Target, a tRNA-specific adenosine deaminase from Fibrobacterota: MKDEEMNKAKQPKAATSNLKASETSDLTAHTLEDERFMRMALREAEKAFDEKEIPIGCVIVKDGVVIGKGHNQIEMLKDATAHAEILSIGTAASSLENWRLDGCTLYVTLEPCPMCAGAILNSRISRVVYGSPDTRFGGCGTTIDVISNNALKREVEVVGGLLADECLGLLKAFFQKMRLEKGDSGNKGIS

Starting binder, a nanobody (VHH): ELQLVESGGGLVQAGGSLTVSCAASGFTFSNVAMHWSRQAPGKERELVATILYNGRTIYADTVKGRFTISRDNAKNTLYLQMNSLKPEDTAMYYCARDNSDYYGEFYWGQGTQVTVSG

The predicted pose of the binder on its target:
């Protein structure tokens, strides 16, 4: 297992950055426009919540215009890769009639996993803004860092912690609701 | 410093009503999901009600229809209105907020005792 080096690199960056982002990053560190788009991503997450999907939402923006959006649909599509980011990237590419998403910002309510972080690199997205860090599988610094020092030598700006409390609250409420609806049976396949 | 202080517990007859409250400080209250949990003697602590940043609420089946969670963001105060109380509702009631882990532990207060007689 090669996790020891990755554990050291992952934990301090993501956890420290997210905890300090709102305190050290005053209004000039991210714009009111970023907050507006993250709230749109959060509304996509709320749709997933109502569909009994893990409530993760995503929007992709170019030049101030939303060109793609989506939310988690793993259960509906029976596809383990049907993450909010993947679906949004596909929609954005269709809108531009181009797989290259240079100059786009991706807003997502949960830190992208390693798969989605790789998709962000492949699509040439310039900037990623995420809400809650993902302590279980975060690929943008929390458990592994796919973005920094990537082999493709792509420059991707990563901003975490935007509306993190709201994003986290929605996620935890979803899992709580699923457990309560199942009669608090515990470990019965909640994922 | 994060603080959660519950109050309003007491002794009440079965069928009665009681409101407990929680004063919160040390964080941006309006952004955070807040919860009430309870622990009866000899049992595990259980979540009873949750309220999100957007006002969405979630209740345990055992209290649904009888309990109402609410928040006053201007006063940084969380409430639980408990109606039609049963002896089974006897427990220490804890105010809680999320931590950084979506499966992790909560931060809790010291609790307030609710005892339902009869």

The site is mostly helical. One target helix presents Leu42, Glu46, Phe49 and Asp50, another runs from acidic Asp165 and Glu166 through several leucines to Lys172, Gln176 and Lys177, and a nearby loop carries Arg136. The binder's CDR2 spans both helices, CDR1 meets the acidic pair, and CDR3 reaches from the second helix to the loop.

All structures and effects on binding described here are computed predictions, not measurements. Numbering is sequential along each chain and follows no antibody scheme. Each variant edits one binder residue and is compared with the reference, the best design up to that point.

## Variant 1: Tyr103Val

Tyr103Val, in CDR3, is predicted to be harmful. The tyrosine rests against target Arg136, and with valine the binder cannot be placed reliably. A short, branched side chain probably fails to reach the loop.

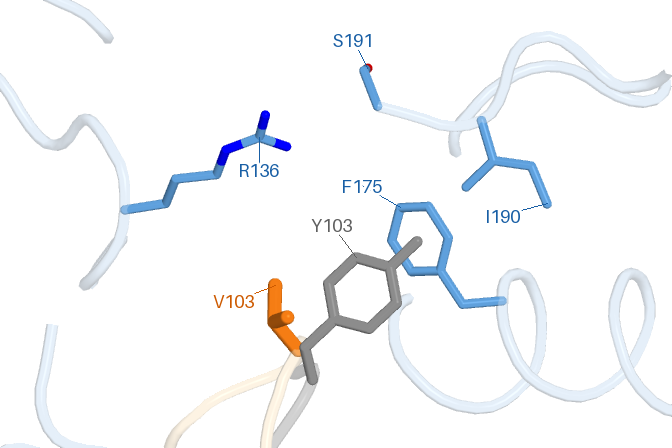
Tyr103Val, with the old side chain in gray, the new one in orange, and target residues including Arg136 and Phe175 in blue. Each close-up shows one of several predicted models, with close polar atoms joined by dashes; the discussion ignores those that don't recur across predictions.

## Variant 2: Arg56Val

The CDR2 edit Arg56Val is predicted to be harmful. Arginine lies against target Phe49 and forms a salt bridge with Asp50. Valine has neither the length nor the charge for this, which may be why its complex is uncertain.

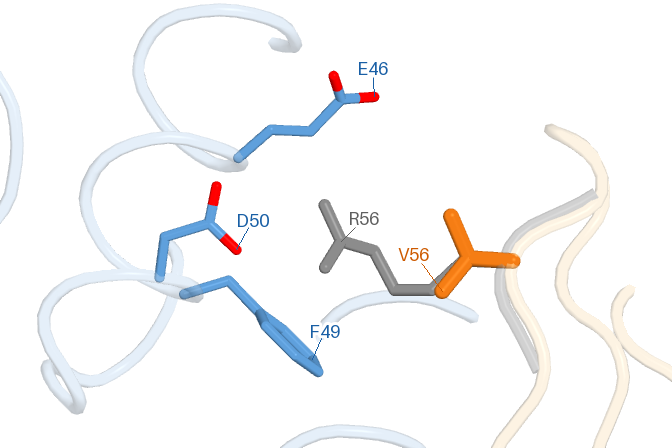
Arg56Val overlaid on the reference pose, beside target Glu46, Phe49 and Asp50.

## Variant 3: Ile58Tyr

A harmful effect is predicted for Ile58Tyr in CDR2. Isoleucine contacts target Ala173 and Lys177, while tyrosine yields no dependable model. The ring may be too bulky to sit against this helix.

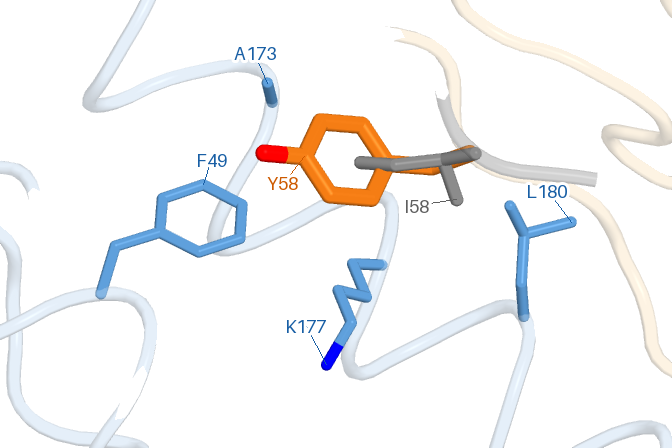
Ile58Tyr near target Phe49, Ala173, Lys177 and Leu180.

## Variant 4: Leu52Ile

Leu52Ile, in CDR2, is predicted to be very helpful and is carried forward. Both isomers touch target Leu170 and Ala173, but the binder shifts: its Ile58 gains target Gln176, and its Asn31 loses target Asp165. Branching nearer the backbone may fit this hydrophobic patch better, though the contacts do not explain so large a gain.

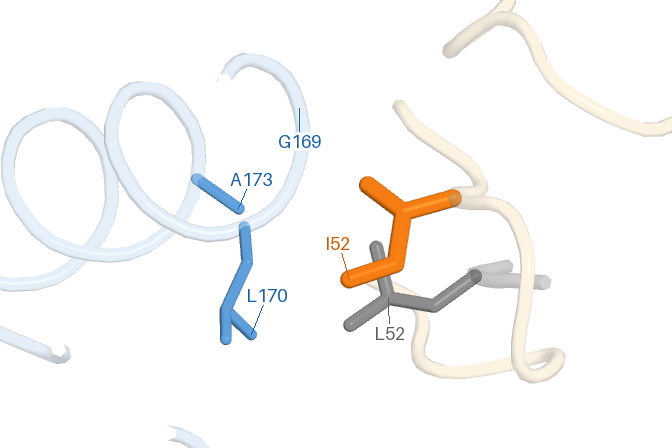
Leu52Ile facing target Gly169, Leu170 and Ala173.

## Variant 5: Ile58Asp

Against the new reference, Ile58Asp is predicted to be very harmful. The CDR2 isoleucine now sits on target Ala173 and Gln176, and aspartate leaves the binder's placement unsettled. Burying a charge against alanine is likely to be costly.

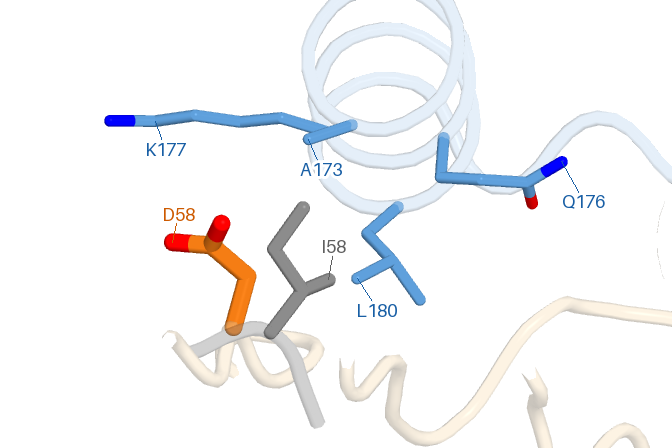
Ile58Asp with target Ala173, Gln176, Lys177 and Leu180.

## Variant 6: Ile58Phe

Ile58Phe is also predicted to be very harmful, and no trustworthy arrangement replaces the contacts with target Ala173 and Gln176. Phenylalanine is nonpolar, so the position appears to select for size and shape as well as hydrophobicity.

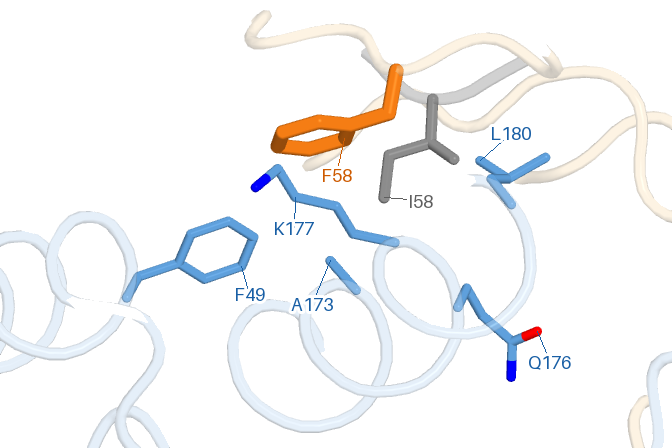
Ile58Phe among target Phe49, Ala173, Gln176, Lys177 and Leu180.

## Variant 7: Tyr53Trp

For Tyr53Trp in CDR2, the predicted effect is strongly harmful. Tyrosine leans on target Leu42 and Glu166 and hydrogen-bonds to Glu46. Tryptophan gives no reliable complex, perhaps because it is larger and lacks the hydroxyl.

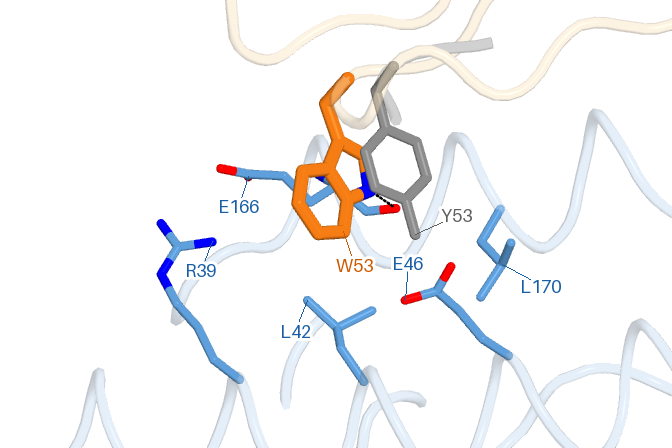
Tyr53Trp surrounded by target Arg39, Leu42, Glu46, Glu166 and Leu170.

## Variant 8: Asn54Asp

Asn54Asp, next along CDR2, is predicted to be very harmful. Asparagine hydrogen-bonds to target Glu46, whereas the aspartate variant has no well-defined position. The edit keeps the shape but removes the side-chain donor, and the new charge probably repels the glutamate.

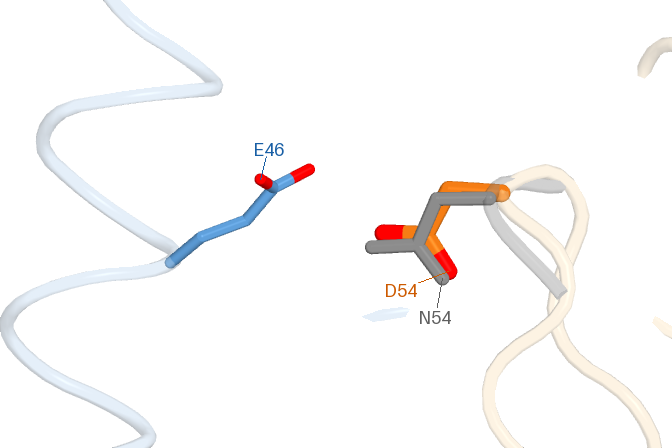
Asn54Asp overlaid on the reference pose, opposite target Glu46.

## Variant 9: Asn54Trp

At the same position, Asn54Trp is predicted to be severely harmful. The bond to target Glu46 gives way to an uncertain complex. Tryptophan can donate a hydrogen bond, but its bulk presumably prevents the geometry that a small amide achieves.

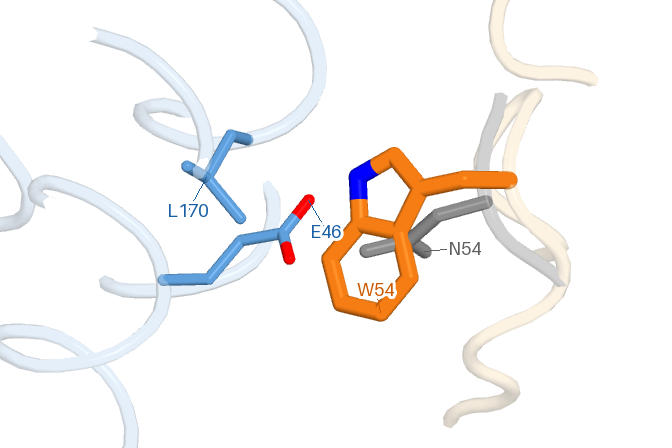
Asn54Trp overlaid on the reference pose, near target Glu46 and Leu170.

## Variant 10: Ser100Leu

The CDR3 edit Ser100Leu is predicted to be harmful. Serine only grazes target Leu168, while leucine settles against Ala164 as the binder moves. The added contact does not explain the loss, but accommodating the larger side chain may carry a cost.

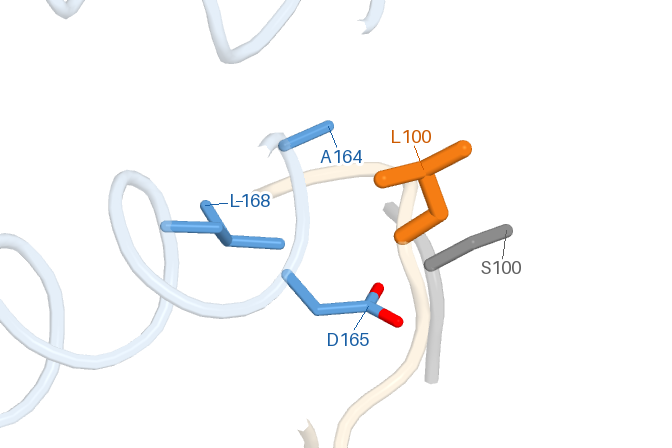
Ser100Leu beside target Ala164, Asp165 and Leu168.

## Variant 11: Asp98Asn

Asp98Asn, in CDR3, is predicted to be harmful. Aspartate forms a salt bridge with target Lys172; asparagine touches Lys172 and Leu168 without pairing charges. In the shifted complex, binder Gly104 and Phe106 gain contacts with Lys172, but binder Thr50 and Ile58 both lose target Gln176. The losses seem to outweigh the gains.

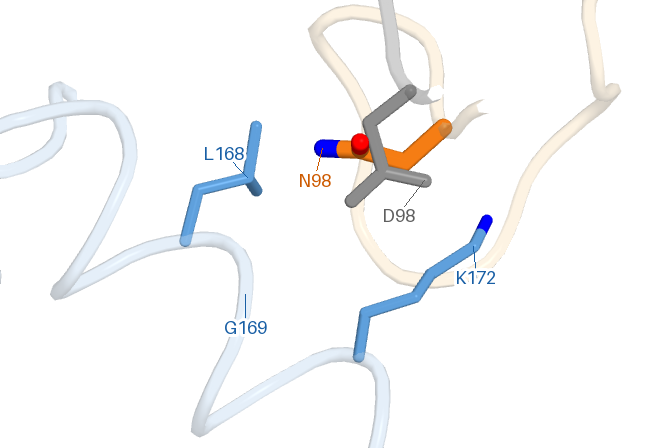
Asp98Asn with target Leu168, Gly169 and Lys172.

## Variant 12: Tyr53Gly

A very harmful effect is predicted for Tyr53Gly. It removes the CDR2 side chain that meets target Leu42, Glu46 and Glu166, and no credible complex remains. Taken with the tryptophan variant, this suggests that the site suits tyrosine's particular size and polar tip.

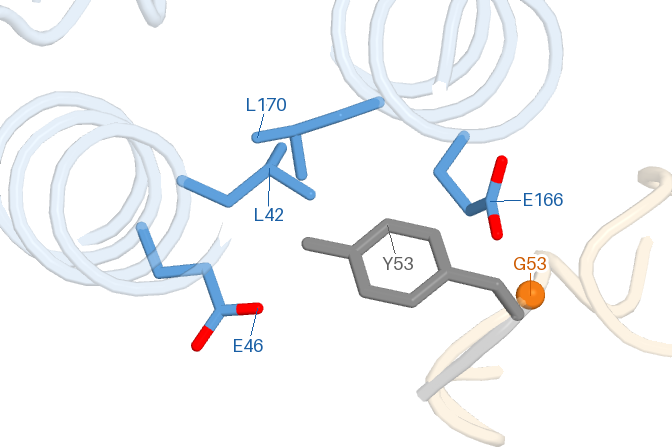
Tyr53Gly overlaid on the reference pose, with target Leu42, Glu46, Glu166 and Leu170.

## Variant 13: Thr50Leu

In CDR2, Thr50Leu is predicted to be harmful. It trades a hydrogen bond to target Gln176 for nonpolar contact with Ala173. The binder moves, and its Ile52, Ile58 and Tyr102 lose target Ala173, Gln176 and Lys172, respectively. The longer side chain may push its neighbours off the helix.

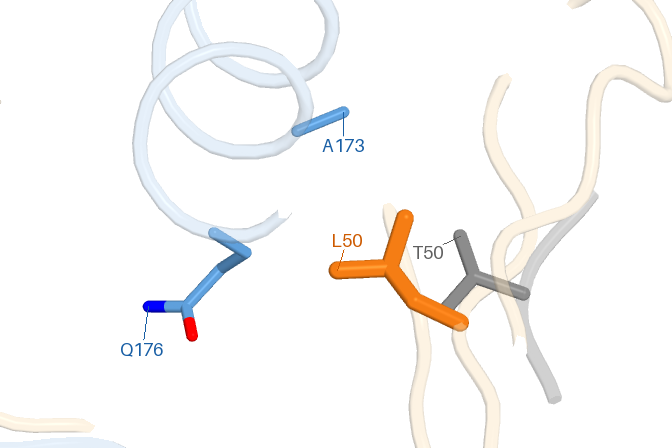
Thr50Leu facing target Ala173 and Gln176.

## Variant 14: Asn99Gly

Asn99Gly, in CDR3, is predicted to be helpful and joins the reference. Both before and after the edit, position 99 only brushes target Leu168 and Lys172, but the complex shifts and binder Asp101 reaches target Thr135. Glycine's backbone freedom may let CDR3 settle closer to the target loop.

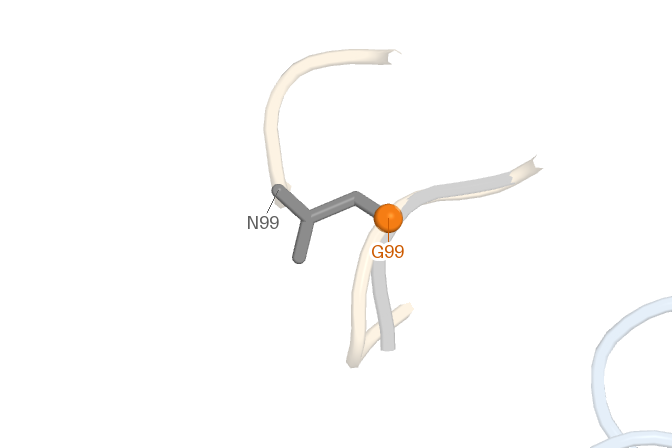
Asn99Gly with the previous binder overlaid on the new pose and no target residue near enough to draw.

## Variant 15: Asn31Thr

The CDR1 edit Asn31Thr is predicted to be helpful and is kept. Asparagine touches target Glu166. With the binder repositioned, threonine retains that contact and also rests on Asp165 and hydrogen-bonds to it. A short side chain with a hydroxyl seems well matched to this acidic patch.

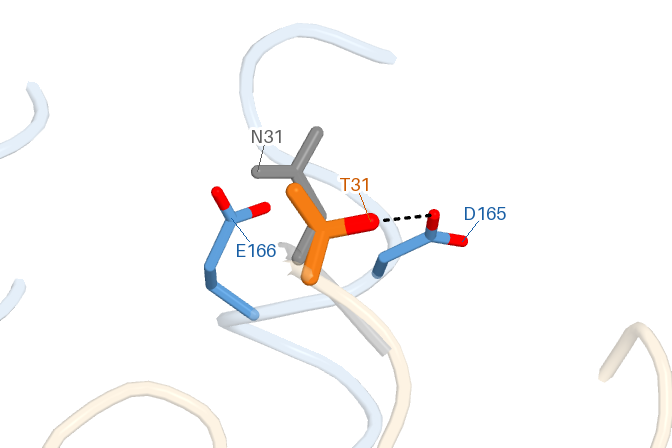
Asn31Thr beside target Asp165 and Glu166.

## Variant 16: Asp98Ile

Asp98Ile is predicted to be very harmful. Isoleucine contacts target Leu168 and Lys172 but gives up CDR3's salt bridge to the lysine. As the binder shifts, its Leu47, Tyr102 backbone and Tyr103 gain contacts with target Leu180, Lys172 and Phe175, respectively, while its Ile58 loses Ala173. Both edits at position 98 remove the charge, a plausible shared cause.

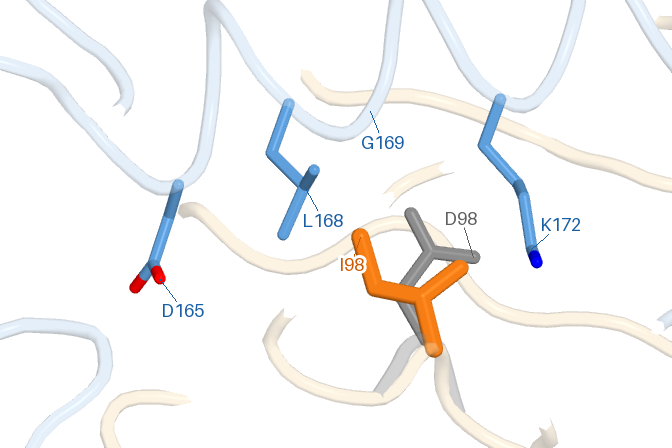
Asp98Ile with the previous binder overlaid on the new pose, near target Asp165, Leu168, Gly169 and Lys172.

## Variant 17: Tyr102Leu

Tyr102Leu, in CDR3, is predicted to be helpful and is carried forward. Tyrosine touches target Leu168, Leu171, Lys172 and Phe175, and leucine keeps only Leu171. The binder resettles, with new hydrogen bonds from its Asp101 to target Thr135 and from its Tyr103 to target Asp134. Binder Asp98 gains Leu168 but loses its salt bridge to Lys172, so that bridge appears dispensable in this arrangement. The smaller side chain may let CDR3 engage the loop more fully.

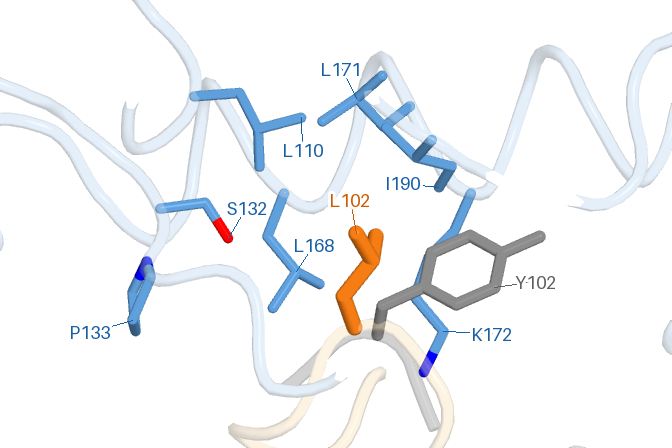
Tyr102Leu with the previous binder overlaid on the new pose, among target residues including Leu110, Pro133, Leu168, Leu171 and Lys172.

## The final design

The best design combines Leu52Ile, Asn99Gly, Asn31Thr and Tyr102Leu. It is predicted to be far better than the start, and its interface is modelled with confidence.

Final sequence: ELQLVESGGGLVQAGGSLTVSCAASGFTFSTVAMHWSRQAPGKERELVATIIYNGRTIYADTVKGRFTISRDNAKNTLYLQMNSLKPEDTAMYYCARDGSDLYGEFYWGQGTQVTVSG

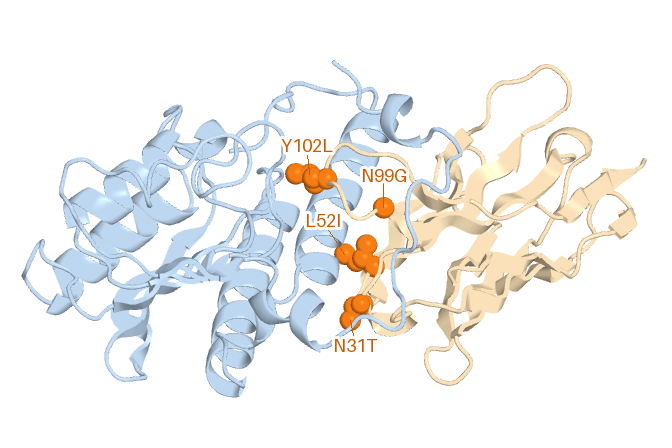
The final complex, with the target in pale blue, the binder in pale orange, and side chains that differ from the start as orange spheres.

## What the target wants

The predictions favor hydrogen-bond donors and positive charge opposite the target's helical acids: binder Thr31 at Asp165, Tyr53 and Asn54 at Glu46, and Arg56 at Asp50. Against target Leu170 and Ala173 they favor compact, branched hydrophobic side chains, namely binder Ile52 and Ile58, with the small, polar Thr50 bonding to target Gln176.

In CDR3, they favor aspartate at 98 beside target Lys172, small residues at 99 and 100, and leucine over tyrosine at 102, with binder Asp101 and Tyr103 engaging the target loop from Asp134 to Arg136.

The binder edits they disfavor are added bulk at 50, 53, 54, 58 or 100, negative charge at 54 or 58, a neutral residue at 98, and shorter side chains at 53, 56 or 103. Extra contacts at one residue are a poor guide, because the predicted gain often appears to depend on how its neighbours meet the target.